Tuning an antibody against a Bradyrhizobium HemN C-terminal domain-containing protein

The starting design is an antibody Fv that sits across a mostly helical face of its target, a HemN C-terminal domain-containing protein from Bradyrhizobium.

Target sequence: MILQDRRRASTAAVGTKRWIMNLKAMVQIDVLEKPIERIKETCVMMGITEKFERALPELETFLEGEVAKGETRETRLTYDGLCYLKQIFARK

Starting design: VH: EVQLVQSGAEVKKPGASVKVSCKASGYTETSGDIHWVRQAPGQGLEWIGGIFGYRGKAIYRRKFQGRVTMTADTSTSTVYMELSSLRSEDTAVYYCARRGDGSFDYWGQGTLVTVSS VL: DVQVTQSPSSLSASVGDRVTITCRSSQSLLNIFGLNFLSWYLHKPGKAPQLLIYEASNRASGVPDRFSGSGSGTDFTLTISSLQPEDFATYYCMQFAHFPATFGQGTKVEIK

The two are predicted to dock like this:
């Protein structure tokens, strides 16, 4: 069962307001899957897995907003997501 | 409540290997990583390495690279540290510890490993 | 490797004294998230180390408020505002902003 993967894909799919721009193929492409995985790996290696898990819903919403503005580059989404986490972690 | 319970004391001869276990209980949904720290008699604390629950990746301090192996058995929630080619300076208390927020928030009770001829 | 150096290496104090221990790092311990990954531990013979302070200034659960941590970047301080009999121990700082994790040499707090 891939419930956790499906939950992440489902969250990305819920936030994927059809940035699937391919009207002919009806292909669903989740542009957030790899950026979120890379951000998670970074947080795990740095020892803040629990902070990441608590922040994930906000991070997903933020990145969905960036994709809605037209950003599709994995490296940029990863960088922007890490910068956003820095803001989240700075809150009291 | 997280609890880390380690295997018992070991006495080894130089050149042998030792495998110390660290069983986590009360810790079923958290994806924390387990690290190993030792203290030789009269010395401070020394980090040996850690194993990450995510994908089972291990990272070792350079001085132990090649002599240490860390593994995990997720079915029993147990982490192992094996140290080979033992020397007298490896005599120490070995601790497992969970990392949270960049720090070690839970520690095992320690395992004394004595290396003597 | 990042070196962390504690001062003093030992001190003698009486119950009720204010104790200050410093930890200096050879590199900044601010990570990319702006978190200072410097922690403080209490260690008594025959017992596992006990986390006191994480992220430079946050008290761990169950730690009395007489323990406080401060500092950022490279210079950090542990303060015990009023030393209690159970506080005579060896104290360690540890950085884990960088691999490998490194501990200070320890500060032994002894009864005067």
């Amino acid at each position: 069962m891939i419930l956790q993967d499906r939950r992440r894909a489902s969250t990305a799919a819920v936030g994927t307001k059809r940035w699937i721009m391919n009207l002919k193929a009806m292909v669903q492409i989740d542009v957030l899957e790899k950026p979120i995985e890379r951000i998670k790996e970074t947080c795990v290696m740095m020892g803040i897995t629990e902070k990441f898990e608590r922040a994930l819903p906000e991070l997903e919403t933020f990145l969905e907003g960036e994709v809605a503005k037209g950003e599709t580059r994995e490296t940029r989404l990863t960088y922007d997501g890490l910068c956003y986490l820095k803001q989240i972690f700075a809150r009291k | 409540e997280v609890q880390l319970v380690q295997s018992g004391a070991e006495v080894k001869k130089p050149g042998a290997s030792v495998k110390v276990s660290c069983k986590a209980s009360g810790y079923t949904e958290t994806s924390g990583d387990i690290h190993w720290v030792r203290q030789a008699p009269g010395q401070g604390l020394e980090w040996i390495g850690g194993i990450f629950g995510y994908r089972g990746k291990a990272i070792y301090r350079r001085k132990f690279q090649g002599r240490v192996t860390m593994t995990a058995d997720t079915s029993t929630s147990t982490v192992y540290m094996e140290l080979s080619s033992l020397r007298s300076e490896d005599t120490a208390v070995y601790y497992c510890a969970r990392r949270g927020d960049g720090s070690f928030d839970y520690w095992g009770q320690g395992t004394l490993v004595t290396v003597s001829s | 490797d990042v070196q962390v150096t504690q001062s003093p290496s030992s001190l003698s104090a009486s119950v009720g004294d204010r104790v200050t221990i410093t930890c200096r790092s050879s590199q900044s311990l601010l990570n990319i998230f702006g978190l200072n990954f410097l922690s403080w531990y209490l260690h008594k013979p025959g017992k596992a180390p006990q986390l006191l302070i994480y992220e430079a200034s946050n008290r761990a659960s169950g730690v009395p408020d007489r323990f406080s941590g401060s500092g950022s970047g490279t210079d950090f301080t542990l303060t015990i505002s009023s030393l209690q009999p159970e506080d005579f121990a060896t104290y360690y700082c540890m950085q884990f902003a960088h691999f490998p994790a490194t501990f200070g040499q320890g500060t032994k707090v002894e009864i005067k």

Residues are numbered sequentially along each chain. All structures are modelled, and each swap's effect is inferred from the predicted interface, not measured.

Heavy-chain CDR-H2 lies along the target helix bearing E37, E41, V44 and M45, while CDR-H3 hydrogen-bonds to the backbone where that helix runs into a loop at target G47. In CDR-L1, light-chain F33 nestles among target C43, M46, I48, L82, L85, K86 and F89. Light-chain E55 pairs with target K51.

What do heavy-chain Y54->N and light-chain I32->Y do in the first trial? Together they are predicted to be tolerated. The shorter asparagine in CDR-H2 gives up tyrosine's hydrogen bond to target E41 and only grazes E41 and V44. In CDR-L1, the new tyrosine rests on target L82 and K86 instead of M46, and light-chain F33 loses target C43. Gains may offset losses, and the starting design remains the running best.

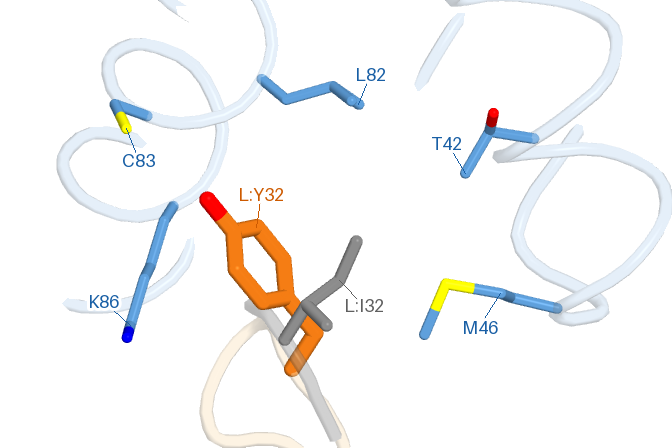
Light-chain I32->Y, with the old side chain gray, the new one orange, and target T42, M46, L82, C83 and K86 blue. Each close-up shows one of several predicted models, with close polar atoms joined by dashes; a bond that most other predictions lack is treated as absent in the text.

How does the design fare with heavy-chain Y54->R and light-chain L35->R? The pair is predicted to impair binding severely. The tyrosine lay against target E41 and V44 and the leucine against target K51, but the variant cannot be placed reliably. An arginine beside K51 might be repelled, though neither swap can be blamed alone. Both are dropped.

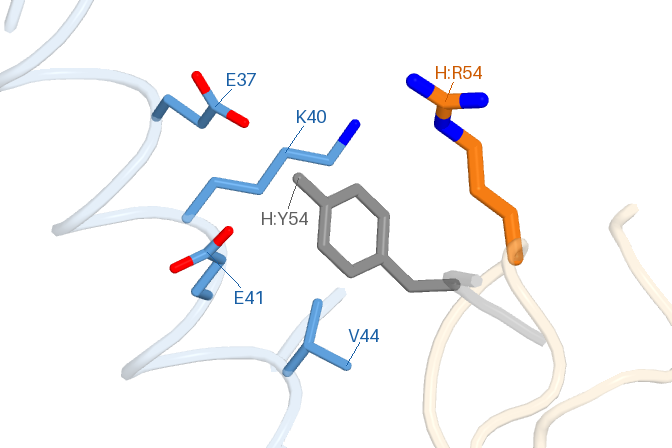
Heavy-chain Y54->R laid onto the earlier pose, beside target E37, K40, E41 and V44.

What follows from heavy-chain F52->L in CDR-H2? Predicted binding is about the same. The pose shifts, yet leucine covers target V44 and M45 as phenylalanine did, suggesting that this hydrophobic patch does not require an aromatic ring. The running best keeps phenylalanine.

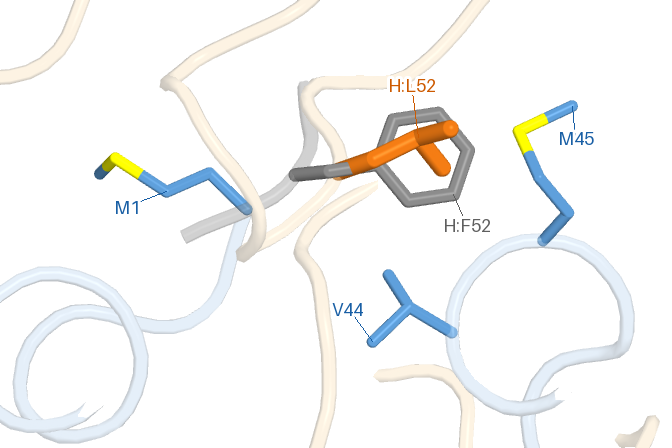
Heavy-chain F52->L near target M1, V44 and M45, with the old binder laid onto the new pose.

What about heavy-chain S31->T in CDR-H1? This swap is predicted to be neutral. Both residues only brush target T49 and E53, so the extra methyl group probably has little to rest on. Elsewhere, heavy-chain D101 gains contact with target K51 while heavy-chain I59 leaves target M45. The swap is not retained.

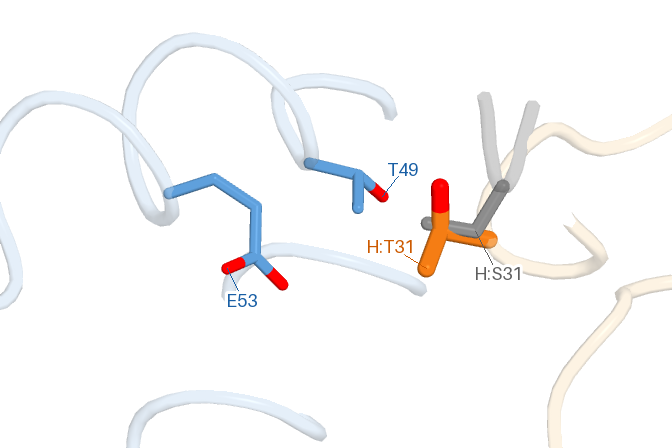
Heavy-chain S31->T beside target T49 and E53.

What happens when heavy-chain S31->R is combined with light-chain G34->D? The combination is predicted to improve binding and becomes the running best. In CDR-L1, where glycine scarcely reached target K86, aspartate lies against that lysine and forms a salt bridge. The arginine trades serine's faint contacts for no lasting partner, and heavy-chain I59 loses target M45. The new charge pair is a plausible cause, although this trial does not separate the swaps.

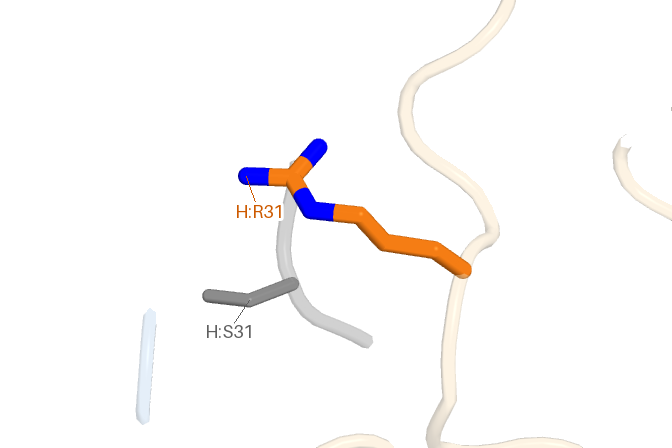
Heavy-chain S31->R, with the old binder laid onto the new pose and no target residue near enough to draw.

How does the complex respond to heavy-chain G100->K in CDR-H3? The swap is predicted to stabilize it and is carried forward. Glycine only skimmed target G47, whereas lysine reaches target E50, packing against it and forming a salt bridge. Heavy-chain D101 no longer sits close to the like charge of E50, and heavy-chain I59 regains target M45. The loop thus seems better matched to this acidic spot.

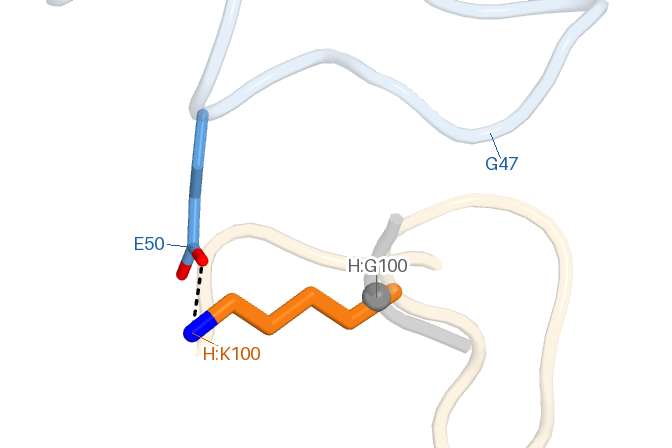
Heavy-chain G100->K with target G47 and E50.

What is the effect of light-chain F37->Y in CDR-L1? It is predicted to be highly damaging. In the running best, phenylalanine touches target M46 and I48, but tyrosine keeps only I48. A hydroxyl pressed into hydrophobic surroundings may lose its water without finding a replacement partner, which could explain so large an effect. Phenylalanine stays.

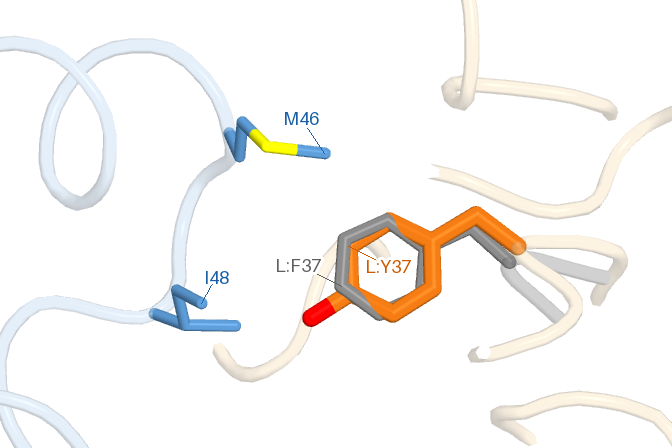
Light-chain F37->Y beside target M46 and I48.

Where does heavy-chain R31->G lead? It is predicted to leave binding essentially unchanged. In the running best this arginine now rests on target E50 and forms a salt bridge with E53. Glycine does neither, and heavy-chain K100 also stops packing against E50. Those contacts apparently contribute little, as is common for charge pairs at an interface's rim. Arginine is retained.

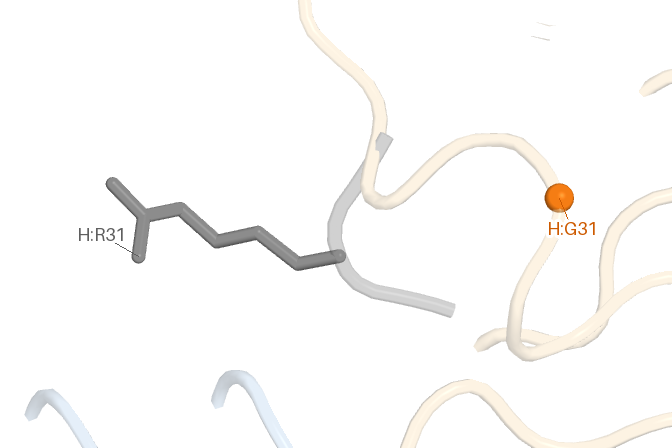
Heavy-chain R31->G, with the old binder laid onto the new pose and no target residue within drawing range.

What comes of heavy-chain G102->A in CDR-H3? Alanine is predicted to boost binding and joins the running best. The backbone hydrogen bond to target G47 persists, while heavy-chain K100 loses its salt bridge to target E50 and light-chain I32 leaves target M46. These contacts do not explain the gain. Alanine, being less flexible than glycine, may help hold the loop in its bound shape.

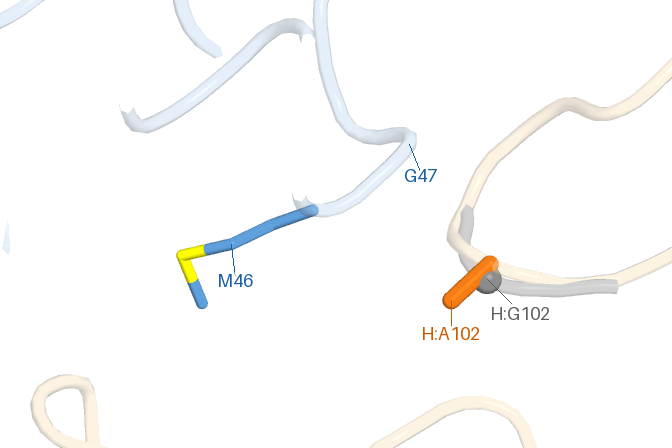
Heavy-chain G102->A next to target M46 and G47.

How does light-chain F99->Y in CDR-L3 compare? It is predicted to be tolerated, with no clear benefit. The ring stays on target M45 and adds a hydrogen bond to its backbone, and heavy-chain K100 recovers its salt bridge to target E50. This hydroxyl finds a partner, perhaps just repaying the cost of leaving water. The running best is unchanged.

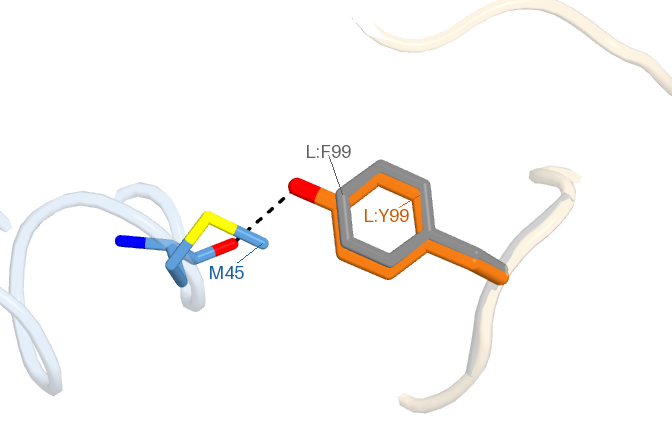
Light-chain F99->Y with target M45.

What does light-chain F33->K do? It is predicted to destabilize the complex greatly and is discarded. Phenylalanine filled the largely hydrophobic pocket between target C43, M46 and I48 and the helix bearing L82, L85, K86 and F89. With lysine, no dependable pose emerges. Losing the ring and putting a charge in its place is the likely problem.

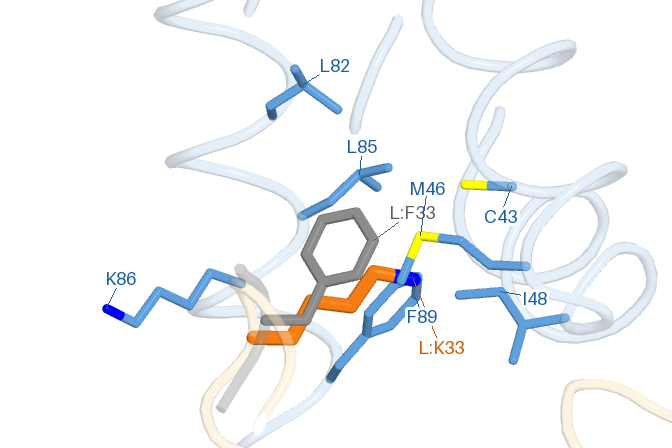
Light-chain F33->K laid onto the earlier pose, among target C43, M46, I48, L82, L85, K86 and F89.

And light-chain N31->L together with light-chain F33->M? These swaps are predicted to diminish binding sharply. Leucine touches target M46 as asparagine did, but methionine reaches only M46, L85 and F89 in the pocket. Heavy-chain Y54 also loses its hold on target E37, E41 and V44, although heavy-chain K100 pairs with target E50 again. A flexible chain may fill the pocket less well than a broad ring, but either swap could be responsible. Neither is kept.

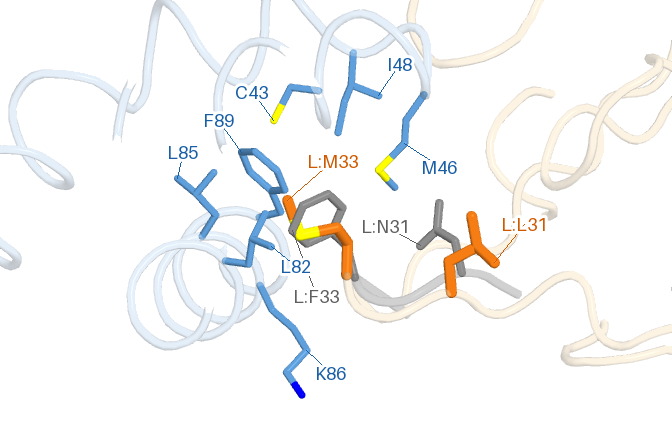
Light-chain F33->M and N31->L with target C43, M46, I48, L82, L85, K86 and F89.

What does a trial of light-chain N31->Q alone show? The swap is predicted to impair binding heavily, so asparagine remains. Both amides lie against target M46, leaving the contacts with no explanation to offer. CDR-L1 may depend on asparagine's exact length and hydrogen-bonding geometry, which leucine would also fail to supply.

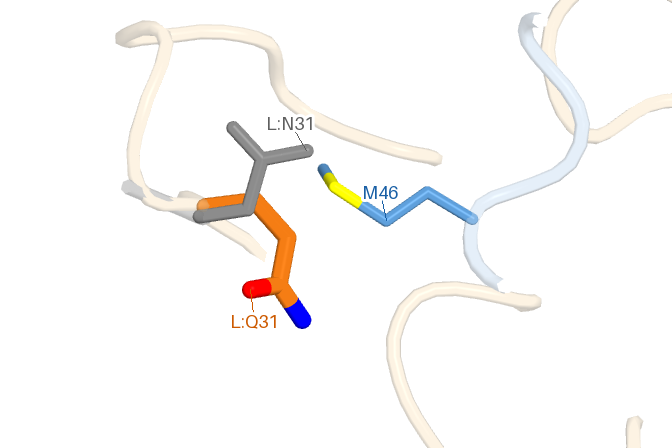
Light-chain N31->Q near target M46, with the old binder laid onto the new pose.

What results from heavy-chain R99->N and D101->N in CDR-H3? The pair is predicted to be damaging and is set aside. Arginine hydrogen-bonded to the backbone of target V44 and M45 and rested on G47, whereas its replacement merely grazes G47. Heavy-chain position 101 keeps its backbone bond to G47 but loses a salt bridge to target K51. Arginine suits the exposed carbonyls at a helix's end and aspartate suits lysine, so either loss could matter.

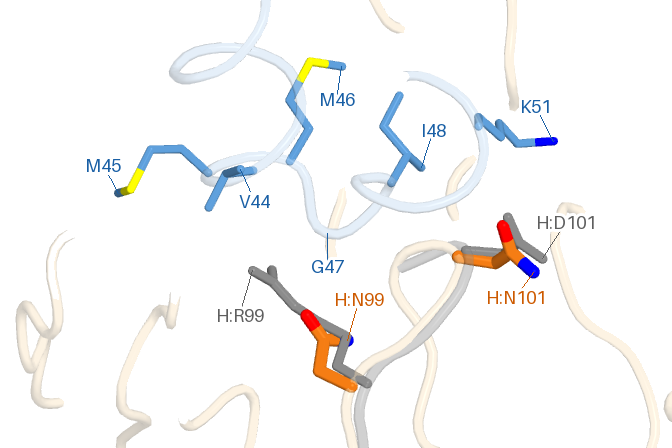
Heavy-chain R99->N and D101->N with target V44, M45, M46, G47, I48 and K51.

How does heavy-chain K100->R turn out? Predicted binding holds level, and lysine stays. Arginine leans on target E50 as lysine does, but also approaches the like charge of target R54. Either long, basic side chain seems to serve, with that neighbour possibly limiting any gain from arginine.

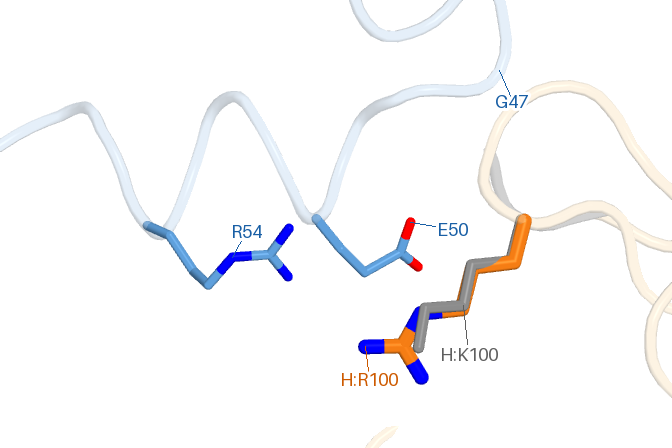
Heavy-chain K100->R beside target G47, E50 and R54.

What if heavy-chain R31->S restores the starting residue? The reversal is predicted to be tolerated, and the running best stands. Here arginine has no persistent target contact, and serine only brushes target T49 and E53, while heavy-chain K100 regains its salt bridge to target E50. Since serine, threonine, glycine and arginine all appear acceptable, the fifth trial's gain probably comes from light-chain G34->D.

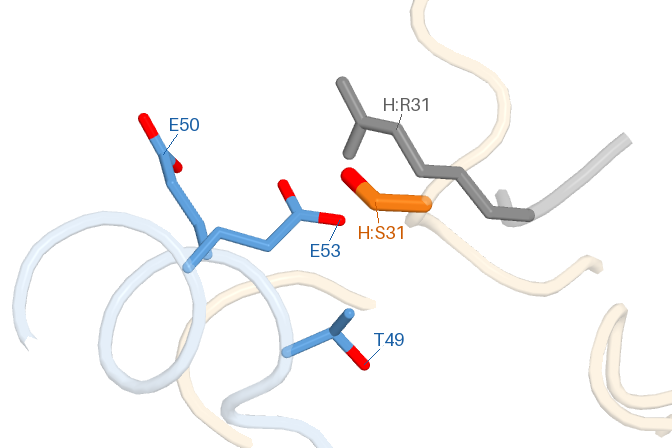
Heavy-chain R31->S near target T49, E50 and E53.

What do heavy-chain E29->F and A102->G do together? They are predicted to diminish binding and are not adopted. Neither residue at heavy-chain position 29, in CDR-H1, steadily touches the target, and glycine keeps the backbone bond to target G47. Heavy-chain D101 loses its salt bridge to target K51, although heavy-chain F52, heavy-chain K100 and light-chain I32 regain interactions with target V44, E50 and M46, respectively. The decline fits alanine's earlier benefit, but the phenylalanine may contribute too.

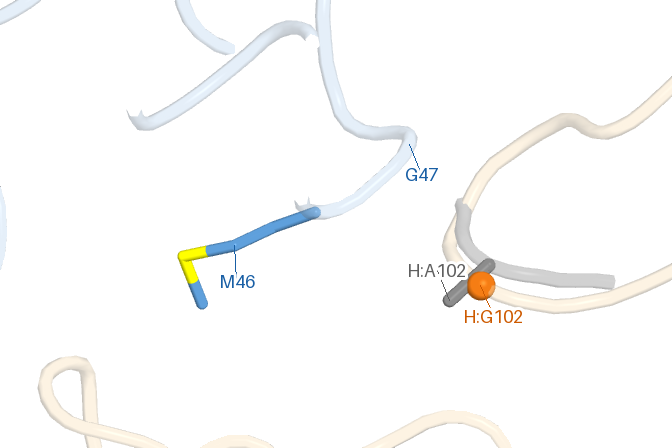
Heavy-chain A102->G next to target M46 and G47.

The overall best design carries heavy-chain S31->R, G100->K and G102->A with light-chain G34->D. It is predicted to bind far better than the starting design, and its interface is modelled with confidence.

Final design: VH: EVQLVQSGAEVKKPGASVKVSCKASGYTETRGDIHWVRQAPGQGLEWIGGIFGYRGKAIYRRKFQGRVTMTADTSTSTVYMELSSLRSEDTAVYYCARRKDASFDYWGQGTLVTVSS VL: DVQVTQSPSSLSASVGDRVTITCRSSQSLLNIFDLNFLSWYLHKPGKAPQLLIYEASNRASGVPDRFSGSGSGTDFTLTISSLQPEDFATYYCMQFAHFPATFGQGTKVEIK

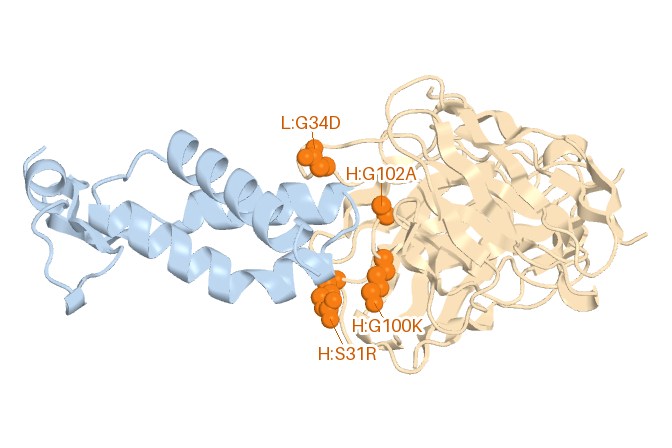
The whole final complex, with the target pale blue, the binder pale orange and the side chains that differ from the start as orange spheres.

The predictions favor a binder that covers the hydrophobic surface around target M46 and I48 with phenylalanines at light-chain positions 33 and 37, with asparagine at light-chain position 31. They also favor a CDR-H3 that grips the backbone from target V44 to G47 through heavy-chain R99, D101 and A102, with alanine preferred to glycine at the last of these.

Around that core, they favor complementary charges: light-chain D34 for target K86, heavy-chain D101 and light-chain E55 for target K51, and lysine or arginine at heavy-chain position 100 for target E50. Heavy-chain R55 pairs with target E37 and E41, though no trial tests it. There is latitude at heavy-chain position 31, and the patch at target M45 accepts phenylalanine or leucine at heavy-chain position 52 and phenylalanine or tyrosine at light-chain position 99.

The predictions argue against lysine in place of light-chain F33, a hydroxyl on light-chain F37 and a longer amide at light-chain N31. They also disfavor, as combinations, light-chain N31->L with F33->M, heavy-chain Y54->R with light-chain L35->R, and removing the charges from both heavy-chain R99 and D101.